# Side-chain substitutions in a minibinder against IstB

The binder covered a largely helical surface of IstB, the helper ATPase of a bacterial IS21-like element. Aromatic and aliphatic side chains lay there among numerous acidic residues, with arginines at one edge. All structures and binding outcomes described here were computed predictions, and none came from an experiment.

Target sequence: MLNEQTFEKLYAMKLNGMANAFKEQMMQPDMNELSFEERFAFLVDQHWTWKEDRRMKTLLRNAKLKENACIEDIDYKSPRGINKSLILSLSSCDWIKNAQNIIITGPTGVGKTYLACAMANRVCRMGYSSLYKRSPRLFQETTVARADGSYPKLMNKLAKAKVLIIDDFCITPMKDTERRDLLEVIEDRHGLCSTIISTQIPMKNWFEAIGDPTLADAILDRLIHNAHKINLKGESMRKIRSSLTKKNKSEK

Starting binder sequence: MSIEEFNVFFLRLMLRFVRRRLRRGMSRRFRRYFIRKFRAYFRVFGGRNRELRRIYRRLIRLLRR

Folding the sequences together gives this model.
């Protein structure tokens, strides 16, 4: 009776985590061995945990990650040149606090997108927002947003994401409007937010691929400065797995 | 106090309680209740702090004995 009114009021105040925690705590008579202050602190903590869990799930959903990847599942045994010590140090997300960028390069199919998404998944679990964009799709979005009047909203969204992943960077030549859109995003993020660049295009070729020397200089100066660099090497993981499977089957 | 410091403080408080309560015996139902709550807590905050992970592992080990 009294407890039912308490639950209803907690739900009405949007304290669902606390209401549910209270229901469960009432089913545990041994909890009375804690003081009231301890039981209440535990209820508050359970509600706060519930709220943060929902927030984490929202961050992951809004990130629109291309791959369901976790840092814990990274394969360090394959000869891809992954520095385990570097990946583990980046898992603390201190690079985010320092607004440092990460640059992932390497041939197609070597796991660049997987690594970028694994990092972004970690970012979300640390309570930071992330956003995944393929470079060609990003520029299509800015074009559409300019035509339908949503450009300021899109640009603000790109600027505010704590971690922005730009995948397939420089895979196609940039138009002048695309260079300017990219520079505006990077400028707004510089010193405040972190960007992960993932591409098969070697960094030495980026200046030429961007085009327009003035804009390329401005873009690259902000992206590369103080960035952590990860160069993945070797053959496609799909190709490597296929070769290993054929060798194992030849024993039959 | 930062969120990370508060999380560590709370888990230390719970560790002291669990140790005290275990000396008198905890029912299987009561232990499962705490394990479920600490796992939910760890899922959300466990990746954010090394000390928090250490305390959590100790809590779970004690509760599963």

The 65-residue binder engaged this surface through two helices. Its Phe10, Met14, Tyr33 and Phe34 gathered around target Phe42, while its basic side chains paired with target carboxylates. This design served as the first running best.

## Phe17Arg, Arg21Lys and Phe34Met

Together, Phe17Arg, Arg21Lys and Phe34Met left predicted affinity about the same and were not retained. In the first helix, Arg17 exchanged packing against target Leu34 for a salt bridge to Glu38, while Lys21 lost the bridges to target Asp30 and Glu33. In the second, Met34 kept target Phe42 but lost Met31. Binder Ser27 gained a hydrogen bond to target Asp30, so gains and losses may have cancelled.

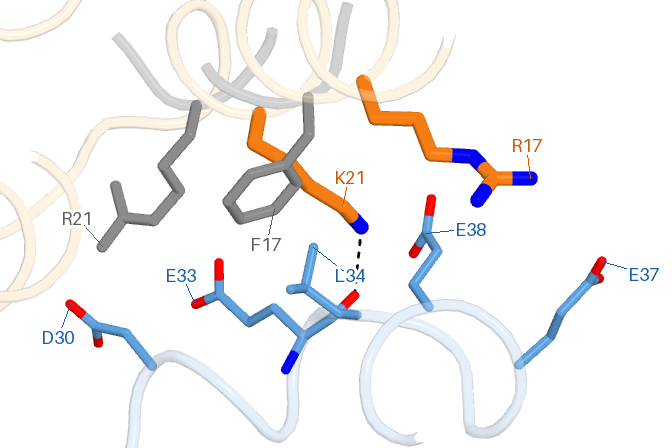
Arg21Lys and Phe17Arg are shown near target Asp30, Glu33, Leu34 and Glu38, with old side chains gray, new ones orange and target residues blue. Each close-up shows one of several predicted models, with close polar atoms joined by dashes; the text follows the consensus of the predictions, so the two can differ.

## Phe45His

Phe45His, in the second helix, was predicted to impair binding. Phenylalanine had rested against target Trp48, Thr49 and Glu52, whereas histidine only hydrogen-bonded to Thr49. That polar contact probably could not replace the broader aromatic packing.

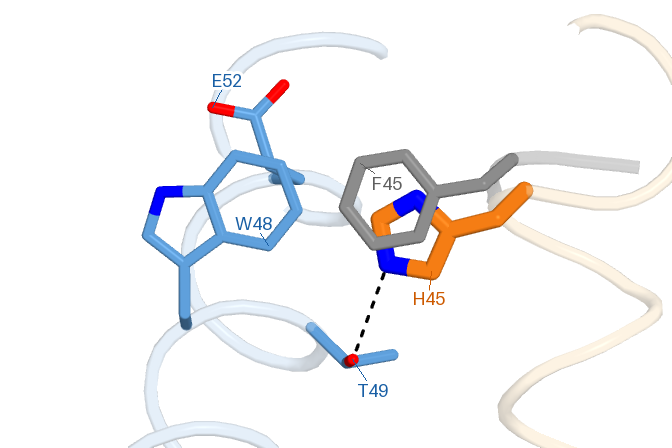
Phe45His is shown beside target Trp48, Thr49 and Glu52.

## Phe30Tyr

Predicted affinity was lower with Phe30Tyr. The original ring, in the second helix, lay against target Gln28, Asp30 and Met31. The added hydroxyl may have been hard to accommodate there, although the variant could not be positioned reliably.

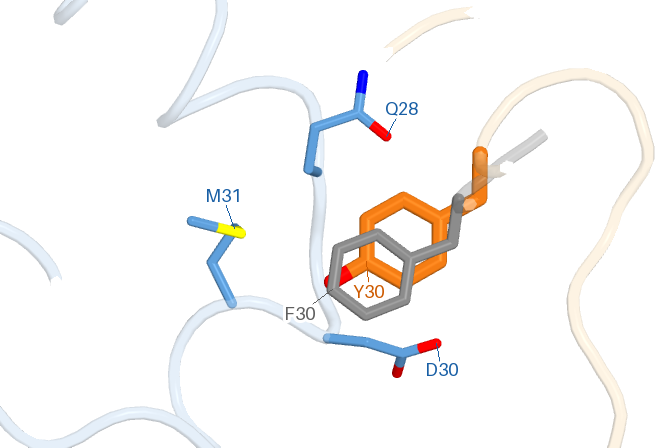
Phe30Tyr is shown with target Gln28, Asp30 and Met31.

## Arg48Tyr

Arg48Tyr produced a predicted loss. This second-helix arginine had formed a salt bridge with target Glu52, hydrogen-bonded to the Arg125 backbone and touched Met126. Tyrosine's placement was uncertain, but a neutral ring could not preserve the charge pair, which may explain the loss.

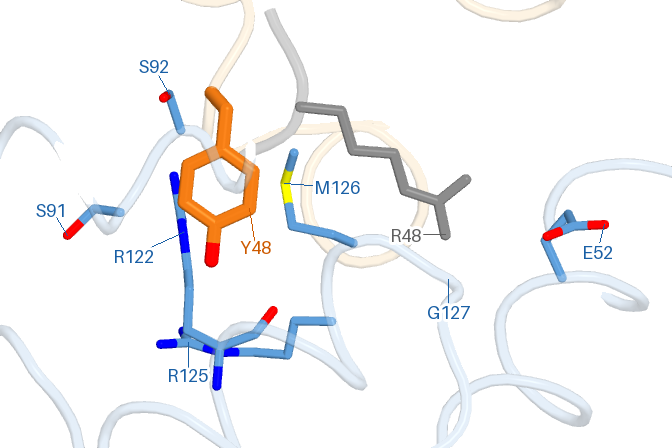
Arg48Tyr is overlaid on the earlier design's pose, near target Glu52, Arg125 and Met126.

## Arg43Glu

The charge reversal Arg43Glu was disfavored by the calculation. The second helix lost its salt bridge to target Asp53, and glutamate only grazed target Met56. Binder Arg21 gained packing against target Asp30, but this apparently did not offset placing a negative charge near an acidic surface.

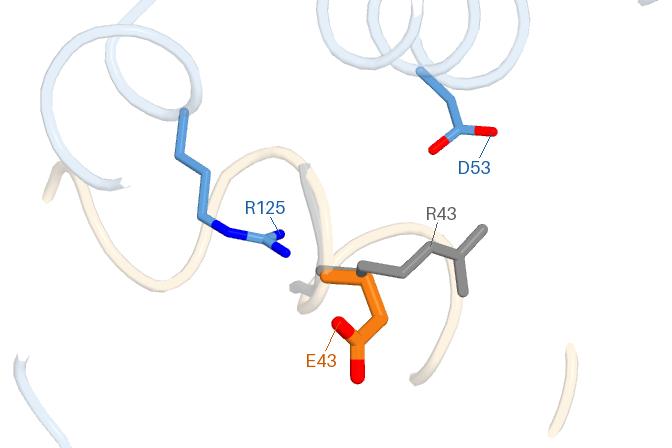
Arg43Glu is shown near target Asp53 and Arg125.

## Met14Leu, Phe30Tyr and Val44Ile

Combining Met14Leu, Phe30Tyr and Val44Ile caused a large predicted loss, with no dependable binding geometry. Met14 had contacted target Phe42, and Val44 had fitted against target Thr49, Glu52 and Asp53. Because Phe30Tyr alone cost less, altered branching or bulk at the other positions probably added to the penalty.

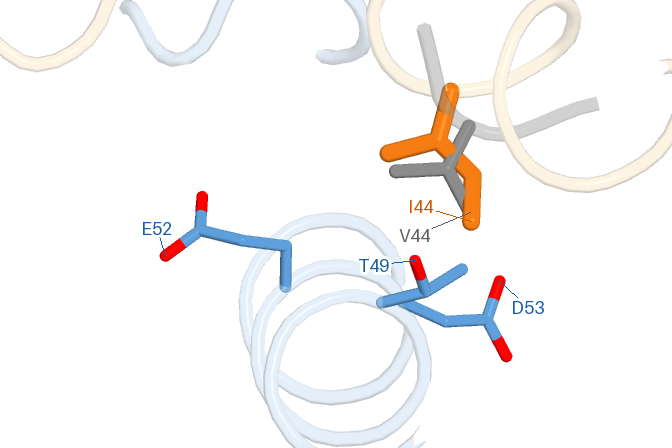
Val44Ile is shown beside target Thr49, Glu52 and Asp53.

## Arg29Val, Arg43Lys and Arg48Leu

The variant carrying Arg29Val, Arg43Lys and Arg48Leu had lower predicted affinity, and its contacts were unresolved. Lysine preserved the charge that had paired with target Asp53. However, valine could not reproduce Arg29's hydrogen bond to the target Met27 backbone, nor leucine Arg48's bridge to target Glu52.

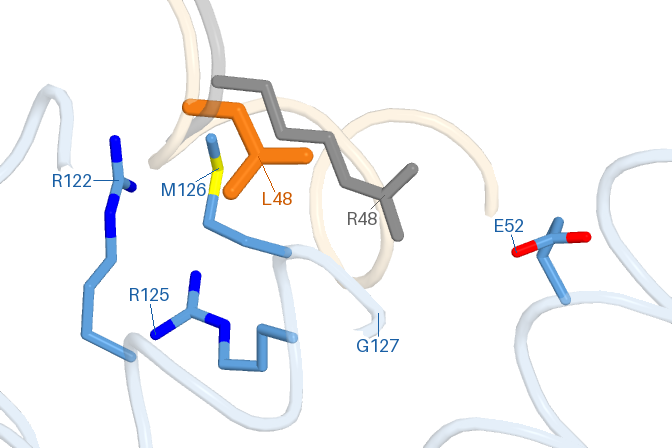
Arg48Leu is shown with target Glu52, Arg125 and Met126.

## Arg21Glu, Phe30Val and Gly47Ser

Arg21Glu, Phe30Val and Gly47Ser were together predicted to impair binding severely. No trustworthy pose emerged, but Glu21 plausibly repelled target Asp30 and Glu33, and valine offered less packing surface than Phe30. Serine also added a side chain where the binder backbone had hydrogen-bonded to target Arg122.

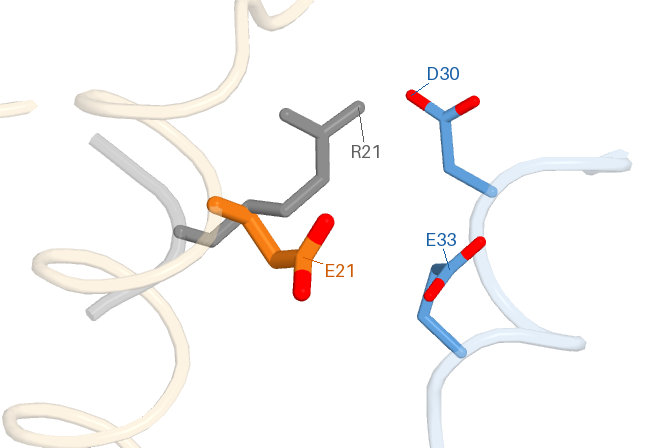
Arg21Glu is shown near target Asp30 and Glu33.

## Phe10Ile

Phe10Ile gave a predicted gain and became the running best. In the first helix, phenylalanine had contacted target Phe42 and Asp45, whereas isoleucine settled against Ala41 and Asp45. Binder Phe6 gained packing with target Asp45, as did binder Arg21 with target Asp30, although Arg36 lost its bridge to target Glu24. The smaller hydrophobic side chain may have let the helix sit more snugly.

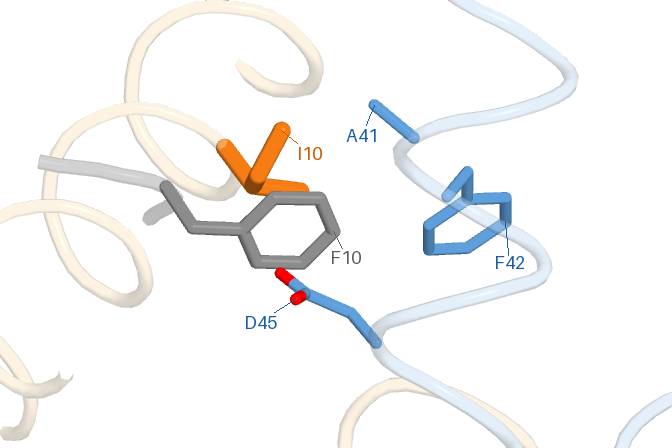
Phe10Ile is shown beside target Ala41, Phe42 and Asp45.

## Phe17Ala, Lys37Glu and Arg48Lys

Added to the Ile10 design, Phe17Ala, Lys37Glu and Arg48Lys lowered predicted affinity sharply and left the interface undefined. Lys37, in the second helix, had bridged to target Glu24, packed against Phe42 and hydrogen-bonded to Gln46, so glutamate probably suited this site poorly. Alanine also removed the ring that had met target Glu33 and Leu34, and Lys48 lacked arginine's broad hydrogen-bonding group.

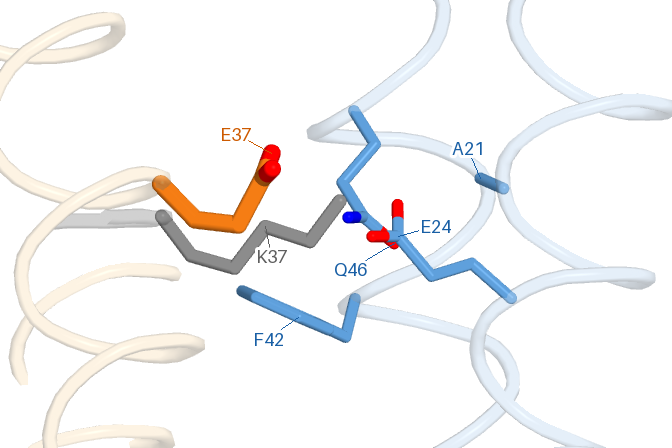
Lys37Glu is shown with target Glu24, Phe42 and Gln46.

## Phe30Tyr, Lys37Asp and Arg43Ala

Phe30Tyr, Lys37Asp and Arg43Ala were strongly disfavored as a set by the calculation. The new contacts could not be assigned. Besides repeating the unfavorable tyrosine, the variant removed the positive partners of target Glu24 and Asp53, and Asp37 may have repelled the former.

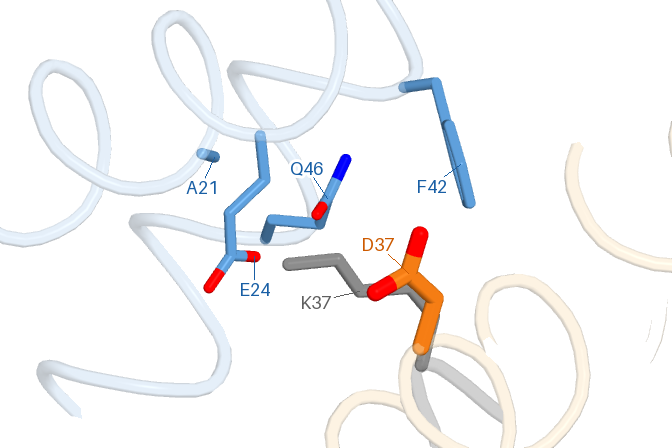
Lys37Asp is superimposed on the earlier design's pose, near target Glu24, Phe42 and Gln46.

## Ala40Thr

Ala40Thr made no appreciable difference to predicted binding and was set aside. Both residues merely brushed target Thr49, suggesting that this second-helix position contributed little with either.

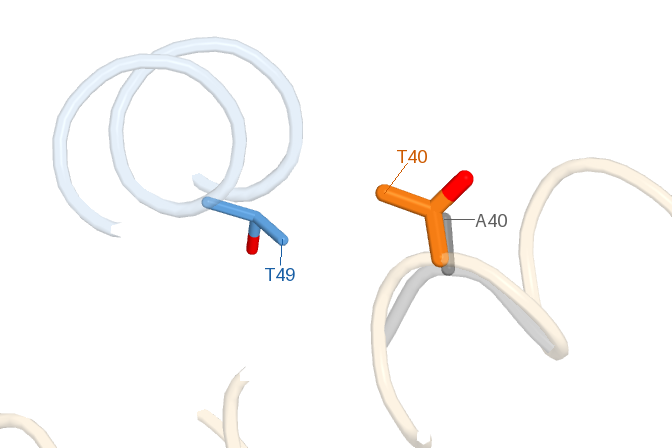
Ala40Thr is shown beside target Thr49.

## Met14Ser, Phe17Leu and Phe45Arg

With Met14Ser, Phe17Leu and Phe45Arg, predicted affinity was far lower, and the binder's placement was doubtful. The first two substitutions shrank side chains that together had covered target Leu34 and Phe42, while the third put a charge in place of the ring beside target Trp48. Reduced hydrophobic packing along both helices was a plausible cause.

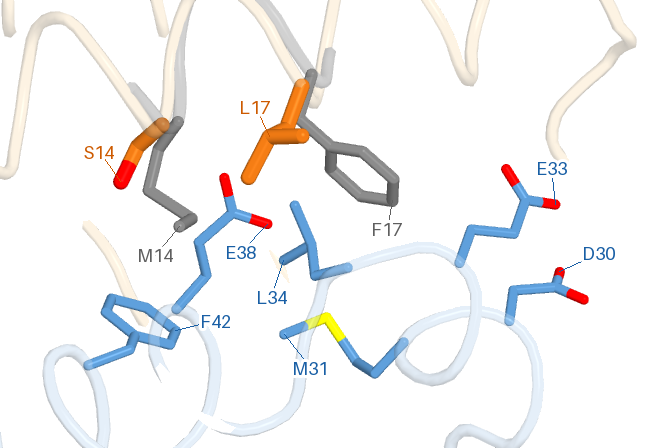
Phe17Leu and Met14Ser are overlaid on the earlier design's pose, near target Glu33, Leu34 and Phe42.

## Phe30Tyr, Lys37Glu and Phe45Asn

Phe30Tyr, Lys37Glu and Phe45Asn brought a large predicted loss. Without a reliable structure, it could not be apportioned among the added hydroxyl near target Met31, the reversed charge near target Glu24 and the missing ring beside target Trp48.

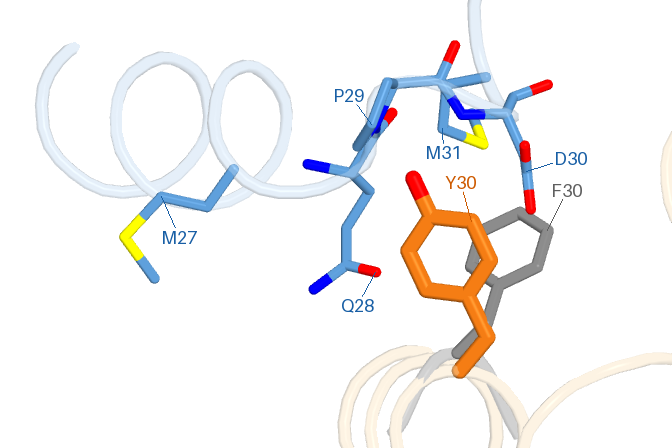
Phe30Tyr is superimposed on the earlier design's pose, with target Gln28, Asp30 and Met31.

## Leu13Met, Arg43Tyr and Gly47Leu

Leu13Met, Arg43Tyr and Gly47Leu were predicted to improve binding, and all joined Ile10 in the running best. Met13 kept the first helix's contact with target Glu38. Tyr43 traded the bridge to target Asp53 for packing against Met56, and Leu47 replaced a backbone hydrogen bond to target Arg122 with packing against Arg122 and Arg125.

Elsewhere, binder Arg36 regained its bridge to target Glu24, and binder Arg48 packed against target Glu52 while approaching the like-charged target Arg55. Methionine and the aliphatic stems of arginines offer nonpolar surface, and covering it may have outweighed the lost polar contacts, although no substitution was tested alone.

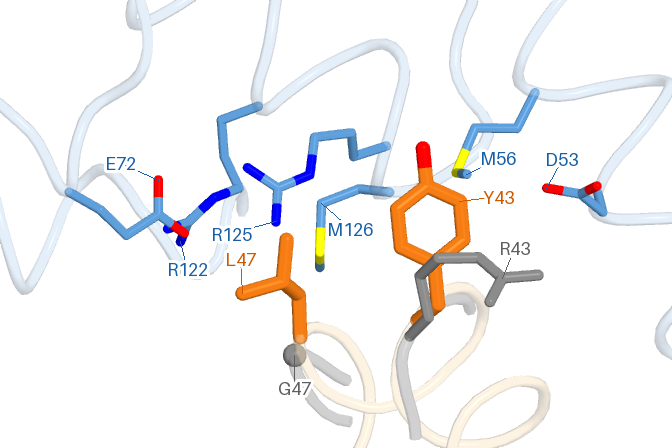
Gly47Leu and Arg43Tyr are shown with target Asp53, Met56, Arg122 and Arg125.

## Arg29Glu, Phe34Leu and Tyr41Gln

The second-helix substitutions Arg29Glu, Phe34Leu and Tyr41Gln were favored by the calculation and carried forward. Position 29 made only marginal contact before and after. Leu34 withdrew from target Phe42 and scarcely reached Met31, while Gln41 kept tyrosine's hydrogen bond to target Asp45 but lost its packing against Phe42 and Asp45. Binder Phe38 now met target Phe42, perhaps because the smaller neighbors made room, though the contacts alone did not clearly explain the gain.

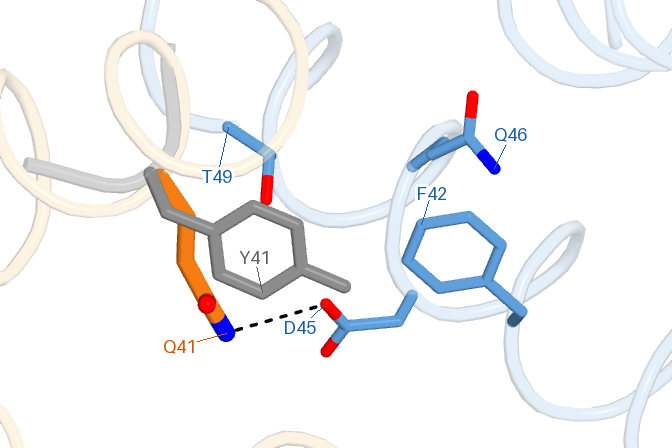
Tyr41Gln is shown near target Phe42, Asp45, Gln46 and Thr49.

## The resulting design

This last variant was the best overall, with a confidently modelled interface and far higher predicted affinity than the start. It carried Phe10Ile, Leu13Met, Arg29Glu, Phe34Leu, Tyr41Gln, Arg43Tyr and Gly47Leu.

Final binder sequence: MSIEEFNVFILRMMLRFVRRRLRRGMSREFRRYLIRKFRAQFYVFGLRNRELRRIYRRLIRLLRR

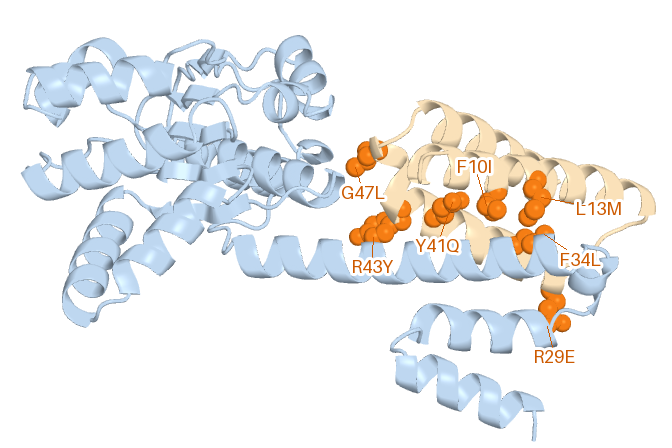
The whole final complex is shown with the target pale blue, the binder pale orange and side chains that differ from the start as orange spheres.

## What the predictions favored

The predictions favored a hydrophobic center bordered by complementary charges. Binder Ile10, Met14 and Phe38 surrounded target Phe42, with isoleucine preferred to phenylalanine at position 10. On either side, phenylalanine was preferred to tyrosine at position 30, beside target Met31, and to histidine at position 45, beside target Trp48. Binder Arg21, Lys37 and Arg48 supplied positive partners for target Asp30 and Glu33, Glu24, and Glu52, respectively. Packing side chains at positions 43 and 47, and smaller ones at 34 and 41, were favored within combinations.

The changes to avoid, according to the calculations, were more polar replacements for binder Phe30 and Phe45, loss of Arg48, and acidic residues at positions 21, 37 and 43. The evidence for positions 21 and 37 came only from variants with several substitutions.